# Minibinder variants against a lipocalin-like domain

The target is a lipocalin-like domain-containing protein from Bacteroidota.

Target sequence: MKKVLFLLIVTLASCSPATDKSSLEIEGTWKLFEATLEENGVKTVTKYDQNTSFIKIINKSHFAFLLHDLSNGKDSTAVYSSGGGTYELVGNKYTENLEYCTDRQWEGNDFHFTLEIINDTLIQSGVEIVEEAGVNRMNTEKYIKVN

Starting minibinder sequence: MTEGERLVAALKAEVERTLAELVDRLMSNAGEDPEERNEAGKRILQATRELYRALFALKMAVENGAPPERIDRLADRLRRLIREVAAMN

Co-folded model of the target and the binder:
């Protein structure tokens, strides 16, 4: 098989679905420190380091996230959310198959993101759509590796 | 379309209108201050979640053939939330 055929049409988007293929090293425990949401012409920034803790755990086959307030649920900042499922990573295209979620309307949805690692920061960005919850938003999340 | 499905569709349209008016009102009140706009945005997104969670509960009750009195209670709860959101400043 000649390299010319394969090389000349790098746009072979229709021809090569196979895993292409350099995978980012995403396994580990990641701590979210900033999220930017853009929805319905409204942009919000949330910092996650004083009153709340959000971690994402990624192993070989599954992801999970855990979010809670740092007041043990005992005041007006009380919050708890968690979820998980399987994932696929092909190059920098990261797909979460969300099977488990405390917000049950989100379960059974797939979410497609682009990943980037810059100076030990993992940046996850993409559009999240959950029609039954009225969610259609751009979400950009920044994580630092904990271990 | 069934009577329950018409109810869900009508209340969904009211949710969407109420949220559009909330966005306009709260962002106008916040003006150009980035910190005030960010806080208004968080209030809008929280209200969006609460309304759609209540709408979803009603939709599921209709789809699952719940008794009319339960559908009425869920619709009334959603109407109360709509009024509360419409009153936010």
């Amino acid at each position: 098989m000649k390299k010319v055929l394969f090389l000349l049409i790098v746009t072979l988007a229709s021809c090569s679905p196979a895993t292409d293929k350099s995978s980012l090293e995403i396994e580990g425990t990641w701590k979210l420190f900033e999220a930017t949401l853009e929805e319905n012409g409204v942009k919000t920034v949330t910092k996650y380091d004083q009153n709340t803790s959000f971690i994402k755990i990624i192993n070989k086959s599954h992801f999970a996230f855990l979010l809670h307030d740092l007041s043990n649920g005992k005041d007006s900042t009380a919050v708890y959310s968690s979820g998980g499922g399987t994932y696929e990573l092909v190059g920098n295209k990261y797909t979460e198959n969300l099977e488990y979620c405390t917000d049950r309307q989100w379960e059974g949805n797939d979410f497609h993101f682009t990943l980037e690692i810059i100076n030990d920061t993992l940046i996850q960005s993409g559009v999240e759509i959950v029609e039954e919850a009225g969610v259609n938003r751009m979400n950009t999340e920044k994580y630092i590796k904990v271990n | 379309m069934t009577e329950g499905e018409r109810l869900v569709a009508a209340l969904k349209a009211e949710v969407e209108r109420t949220l559009a008016e909330l966005v306009d009102r709260l962002m106008s009140n916040a003006g150009e201050d980035p910190e005030e706009r960010n806080e208004a945005g968080k209030r809008i997104l929280q209200a969006t979640r609460e309304l759609y969670r209540a709408l979803f509960a009603l939709k599921m009750a209709v789809e699952n053939g719940a008794p009319p009195e339960r559908i009425d209670r869920l619709a009334d709860r959603l109407r109360r939330l709509i009024r509360e959101v419409a009153a936010m400043n």

All structures and effects on binding described here come from computational prediction, and none has been measured in a laboratory.

## 1. Ile44 to Val

The first mutation shortens Ile44, a residue on helix 2 of the binder that only grazes the target's Val42. The Ile44 to Val variant is predicted to lose much of its affinity for the target. It cannot be placed reliably on the target, and the starting sequence remains the working design. So faint a contact does not explain so large a loss; the missing methyl group may matter for the binder's own packing.

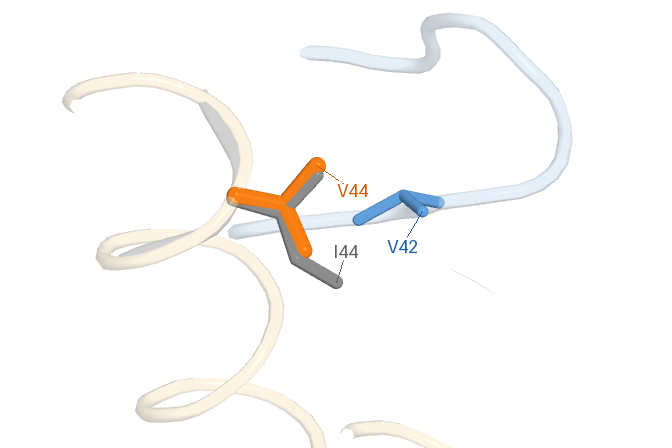
Ile44 to Val, overlaid on the earlier pose near target Val42, with the old side chain in gray, the new one in orange and target residues in blue. In every panel, a dashed line is a polar contact in that particular model; only those that persist from model to model count as bonds in the text.

## 2. Arg49 to Asp and Phe56 to Leu

Both positions lie on helix 2, where Arg49 lightly touches target Asp103 and Phe56 rests against target Gln105 and Glu132. With Arg49 to Asp and Phe56 to Leu, predicted affinity falls sharply. No dependable pose emerges, and both mutations are discarded. Aspartate could be repelled by Asp103, and leucine lacks the flat face of the ring, but their effects cannot be separated here.

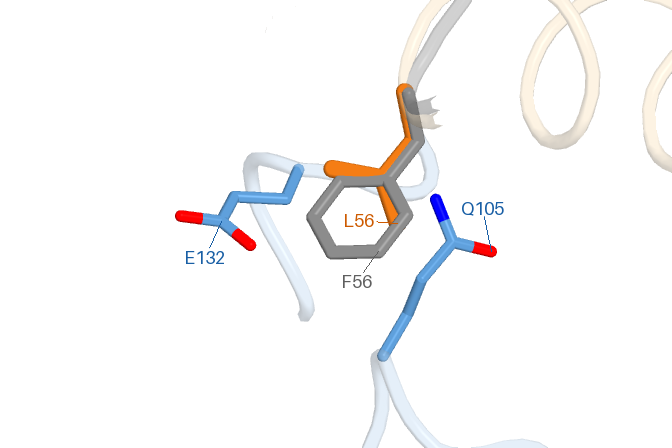
Phe56 to Leu, overlaid on the earlier pose, with target Gln105 and Glu132.

## 3. Arg49 to Ala and Phe56 to Trp

This variant removes the binder's positive charge near target Asp103 and enlarges the ring that meets target Gln105 and Glu132. After Arg49 to Ala and Phe56 to Trp, the binder is predicted to hold the target more loosely than the working design does. The pose is again uncertain, and neither mutation is kept. The decline is smaller than with the previous pair and could reflect the lost charge, the bulk of the indole, or both.

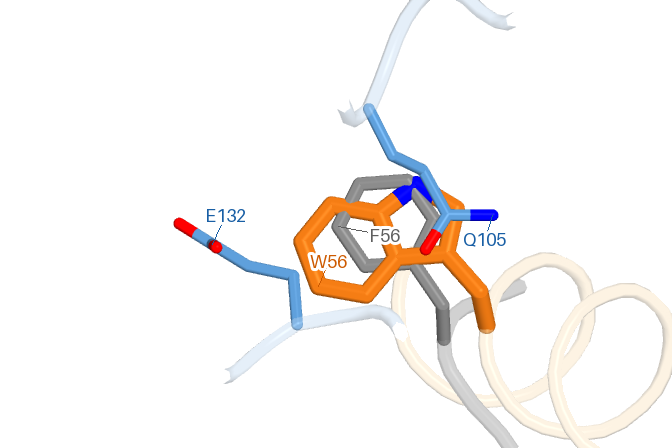
Phe56 to Trp, with target Gln105 and Glu132.

## 4. Leu45 to Thr

Leu45, on binder helix 2, packs against Glu39 and Thr44 in the target's strands. The Leu45 to Thr variant is predicted to gain affinity and becomes the working design. Thr45 gives up that packing and only brushes target Arg137, so added contact does not account for the gain. A small polar side chain may suit these charged and hydroxyl-bearing neighbours better than a larger hydrophobic one.

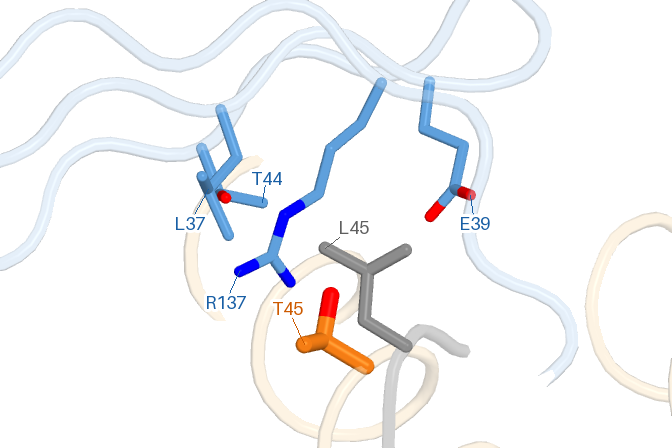
Leu45 to Thr, with target Leu37, Glu39, Thr44 and Arg137.

## 5. Asn38 to Phe and Arg53 to Lys

On helix 2, Asn38 lies against target Thr44 and Val45 and hydrogen-bonds to the Val45 backbone, while Arg53 forms a salt bridge with target Asp103. For Asn38 to Phe with Arg53 to Lys, the affinity prediction drops steeply. The binder finds no reliable placement, and the working design stands. Phenylalanine has no polar group to continue the hydrogen bond, and lysine keeps the charge of arginine without its reach or forked geometry. Either could be responsible.

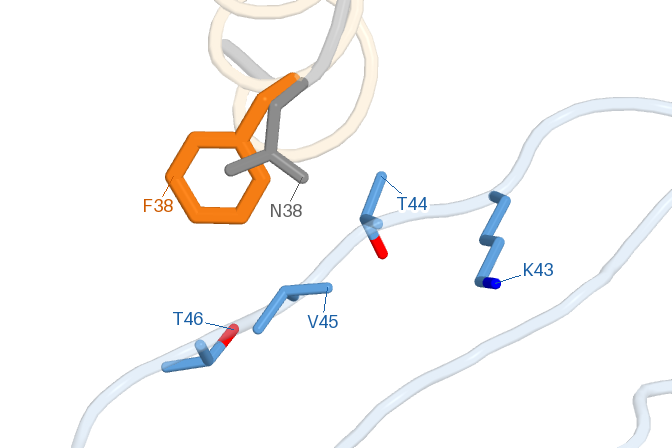
Asn38 to Phe, overlaid on the earlier pose, with target Lys43, Thr44, Val45 and Thr46.

## 6. Pro34 to Glu and Thr48 to Asn

Pro34, early in helix 2, has no consistent contact with the target, and Thr48 just reaches target Ala133 and Gly134. After Pro34 to Glu and Thr48 to Asn, the binder is expected to hold the target more tightly, and both mutations join Thr45 in the working design.

Asn48 hydrogen-bonds to the backbone of target Ala133, while Glu34 still makes no lasting contact. The small side chains in this stretch of the target plausibly leave its backbone open to an amide. Glu34 could also act through the binder's helix, so the gain belongs to the pair.

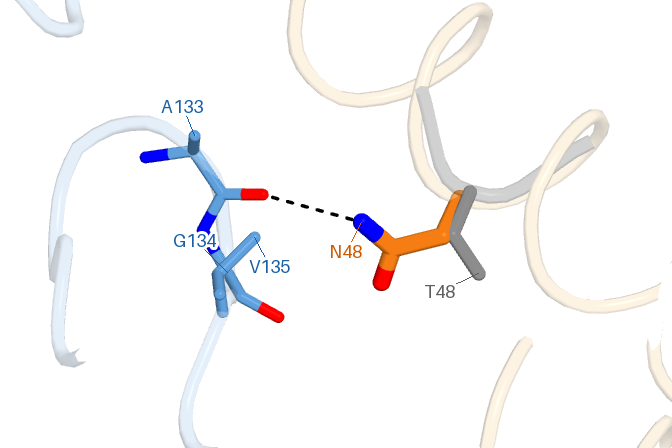
Thr48 to Asn, with target Ala133, Gly134 and Val135.

## 7. Tyr52 to Phe and Arg53 to Tyr

These neighbours on helix 2 do different jobs: Tyr52 covers target Ala133 and Gly134, and Arg53 pairs with target Asp103. The variant with Tyr52 to Phe and Arg53 to Tyr is predicted to lose a great deal of affinity and is set aside.

The binder shifts, and its Asn48 moves its hydrogen bond from the backbone of target Ala133 to that of Gly134. Phe52 preserves the ring's packing, while Tyr53 hydrogen-bonds to Asp103 and leans on that residue and target Gln105. A neutral hydrogen bond may be a poor substitute for the salt bridge, although the hydroxyl lost at position 52 could also count.

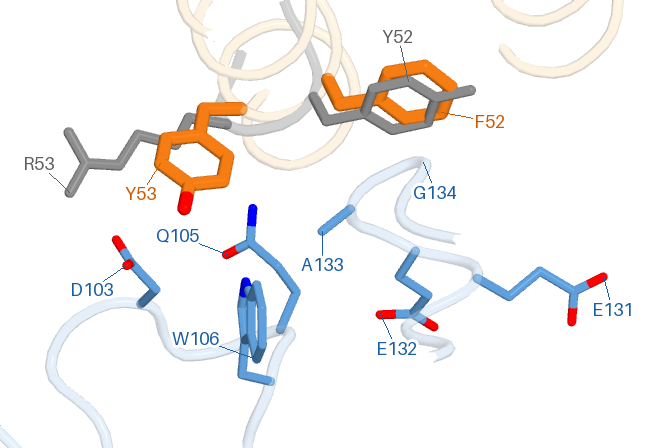
Tyr52 to Phe and Arg53 to Tyr, with target residues including Asp103, Gln105, Ala133 and Gly134.

## 8. Lys42 to Ala

Lys42, on binder helix 2, lies against Thr44 on a target strand. With Lys42 to Ala, computed affinity is far lower, so the lysine stays. Ala42 scarcely reaches Thr44, and the pose moves. The long aliphatic stem of lysine probably helps seat the helix on this strand, although a role for its charge is not excluded.

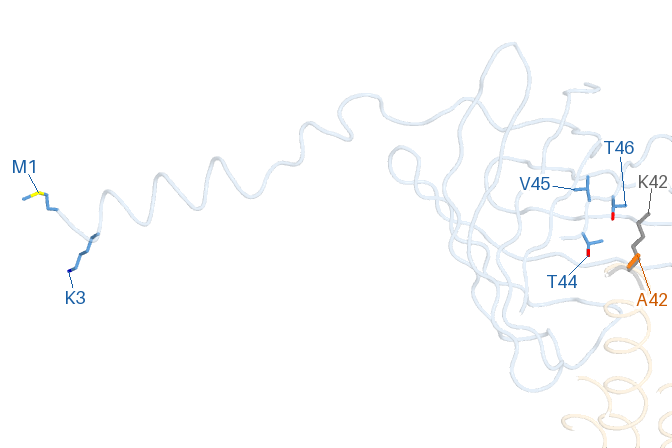
Lys42 to Ala, with target residues including Thr44, Val45 and Thr46.

## 9. Asn38 to Val and Arg53 to Lys

This variant alters the binder's amide that bonds to the backbone of target Val45, along with the arginine that pairs with target Asp103. After Asn38 to Val and Arg53 to Lys, the binder is predicted to hold on much more loosely than the working design. No trustworthy pose results, and the pair is dropped. Like phenylalanine, valine cannot make the side-chain hydrogen bond. Both of these variants also carry Lys53, however, so neither isolates position 38.

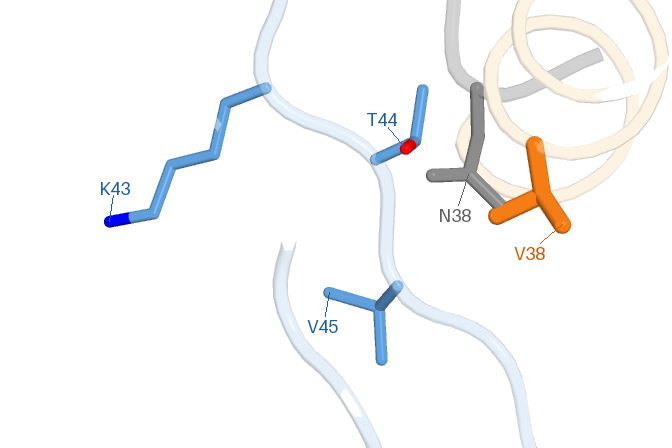
Asn38 to Val, with target Lys43, Thr44 and Val45.

## 10. Gly41 to Ser and Tyr52 to Glu

On helix 2, Gly41 makes glancing contact with target Val42 and Thr44, and Tyr52 lies over target Ala133 and Gly134. The variant with Gly41 to Ser and Tyr52 to Glu is expected to lose much of its affinity. Its position on the target is unresolved, and it is not retained. Serine may crowd the close approach that glycine allows, while glutamate replaces a ring with a negative charge near target Glu131 and Glu132. The share of each is unknown.

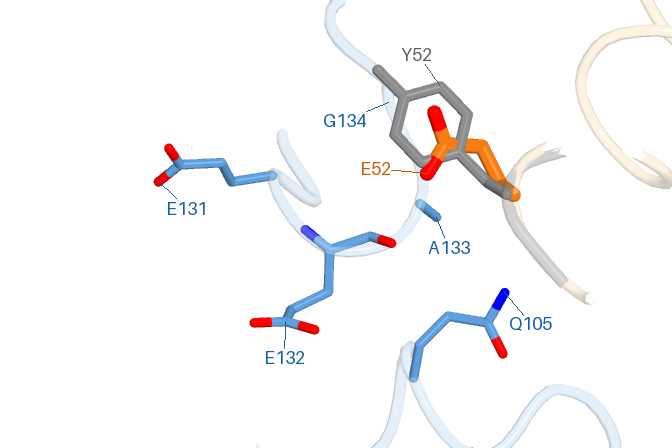
Tyr52 to Glu, overlaid on the earlier pose, with target Gln105, Glu131, Glu132, Ala133 and Gly134.

## 11. Lys42 to Ala and Asn48 to Trp

In the working design, Lys42 rests on target Thr44 and Asn48 bonds to the backbone of target Ala133. Combining Lys42 to Ala with Asn48 to Trp sends predicted affinity sharply down. The variant has no reliable pose and is discarded. Tryptophan is unlikely to reproduce the small amide's hydrogen bond, but Ala42 causes a large loss alone, so this result shows only that Trp48 does not rescue it.

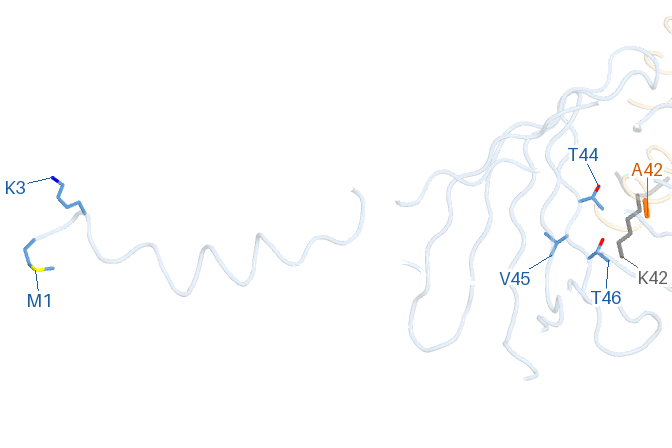
Lys42 to Ala, with nearby target residues including Thr44, Val45 and Thr46.

## 12. Tyr52 to Arg

This mutation replaces only the binder's ring over target Ala133 and Gly134. After Tyr52 to Arg, the binder is modelled as holding the target more loosely, and tyrosine is retained.

Arg52 packs against Gly134 but no longer Ala133, and the binder repositions. Its Val23 now meets target Val42, and its Arg49 pairs with target Glu39 and rests on target Val135. In exchange, it loses the Asn48 hydrogen bond to Ala133, the Arg53 salt bridge to Asp103 and the Phe56 contact with Gln105. A rigid ring at position 52 probably helps keep these neighbours aligned in a way that a flexible chain does not.

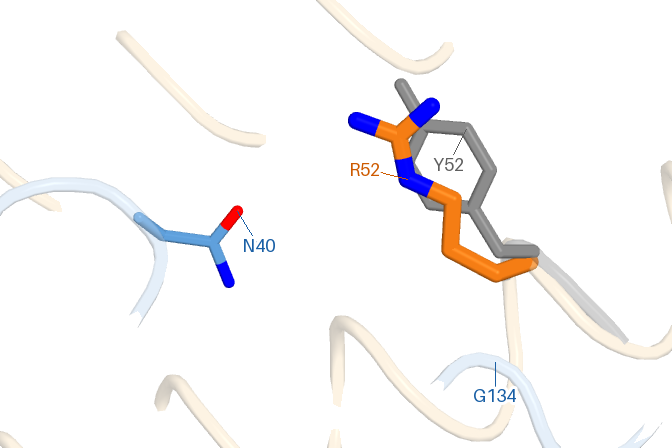
Tyr52 to Arg, with the earlier binder overlaid on the new pose, near target Asn40 and Gly134.

## 13. Phe56 to Val

In the working design, Phe56 packs against Arg104 and Gln105 on a short target helix. The Phe56 to Val variant is predicted to lose a large part of its affinity. It yields no dependable pose and is not carried forward. Here the loss can be assigned to position 56 alone. Valine is probably too short to cover the same surface, and its branched shape is also less suited to a helix.

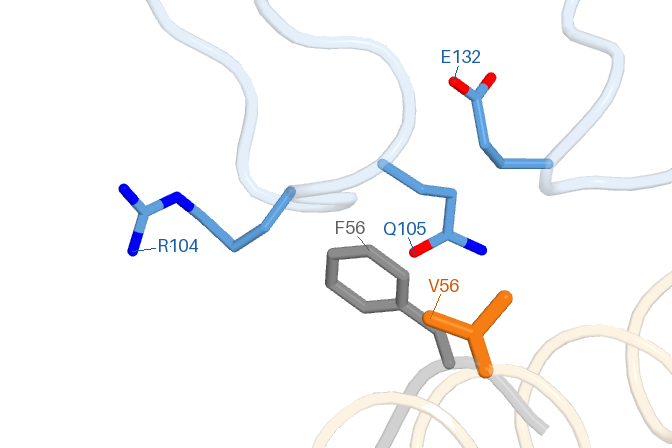
Phe56 to Val, with target Arg104, Gln105 and Glu132.

## 14. Tyr52 to Trp

This mutation enlarges the binder's ring that covers target Ala133 and Gly134. With Tyr52 to Trp, predicted affinity is about level with that of the working design, which keeps its tyrosine. Trp52 maintains the packing and extends it to target Glu132. This patch appears to accommodate either large ring, with no clear benefit from the extra surface.

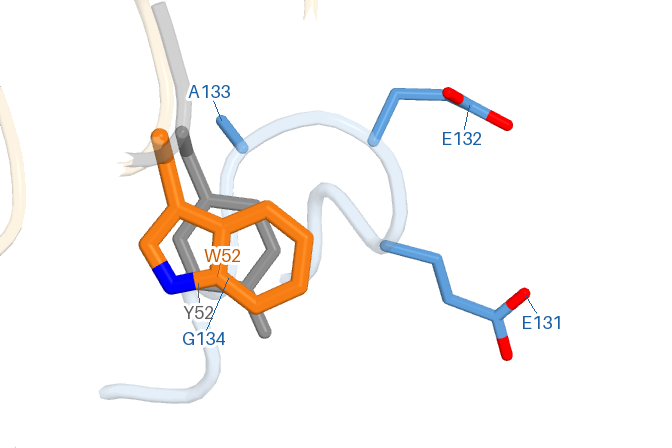
Tyr52 to Trp, with target Glu131, Glu132, Ala133 and Gly134.

## 15. Phe56 to Tyr and Lys59 to Met

Late in helix 2, Phe56 meets target Arg104 and Gln105, while Lys59 lies along target Glu132 and forms a salt bridge with it. After Phe56 to Tyr and Lys59 to Met, the binder is predicted to hold the target far more loosely. The pose is uncertain, and both mutations are left out. Methionine cannot form the salt bridge, and the added hydroxyl at position 56 may fit poorly, but neither mutation is tested alone.

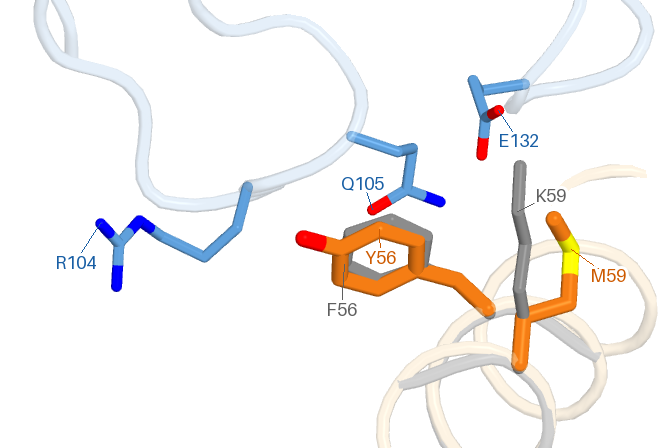
Phe56 to Tyr and Lys59 to Met, overlaid on the earlier pose, with target Arg104, Gln105 and Glu132.

## 16. Leu19 to Lys

Leu19 sits on helix 1 of the binder and has no persistent contact with the target. The Leu19 to Lys variant is predicted to gain affinity and becomes the working design. Lys19 hydrogen-bonds to the backbone of target Gly134. Its long side chain, tipped with an amine, likely lets helix 1 reinforce the patch already engaged by the binder's Asn48 and Tyr52.

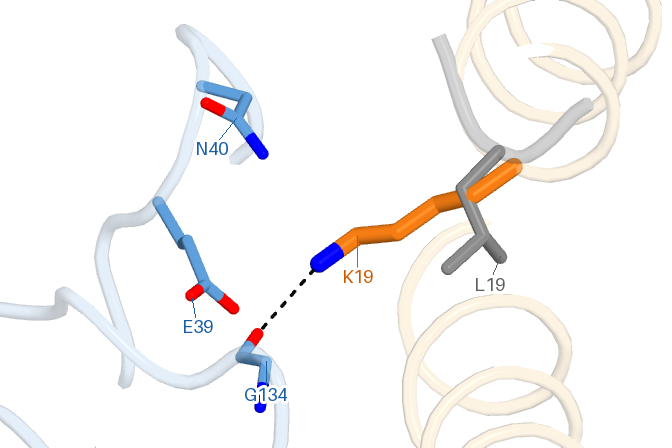
Leu19 to Lys, with target Glu39, Asn40 and Gly134.

## The final design

The best design carries Leu19 to Lys, Pro34 to Glu, Leu45 to Thr and Thr48 to Asn. It is predicted to bind far better than the starting design, and its interface is modelled with confidence.

Final sequence: MTEGERLVAALKAEVERTKAELVDRLMSNAGEDEEERNEAGKRITQANRELYRALFALKMAVENGAPPERIDRLADRLRRLIREVAAMN

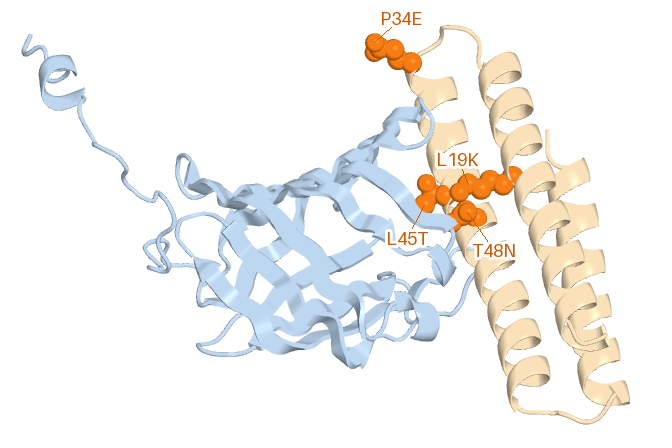
The final complex, with the target in pale blue, the binder in pale orange and side chains that differ from the start as orange spheres.

## What the predictions favor

The predictions favor a binder whose helix 2 carries most of the interface and offers polar side chains to the target's exposed backbone. Binder Asn38 bonds to target Val45, Asn48 to Ala133 and, from helix 1, Lys19 to Gly134. Along the target's strands, Met27 packs against Val42 and the long Lys42 against Thr44, while position 45 does better with small, polar threonine than with leucine.

The favored design meets the target's acidic residues with positive charge: Arg49 and Arg53 pair with Asp103, and Lys59 with Glu132. These binder residues are changed only alongside others, so their individual weight is uncertain. Aromatic rings complete the interface, with tyrosine or tryptophan at position 52 over target Ala133 and Gly134, and phenylalanine at position 56 against target Arg104 and Gln105.

The clearest mutations to avoid, each predicted to weaken binding on its own, are Lys42 to Ala, Ile44 to Val, Tyr52 to Arg and Phe56 to Val. Paired mutations also argue, less directly, against placing a hydrophobic residue at position 38, enlarging Gly41, or replacing the basic residues that face the target's Asp103 and Glu132.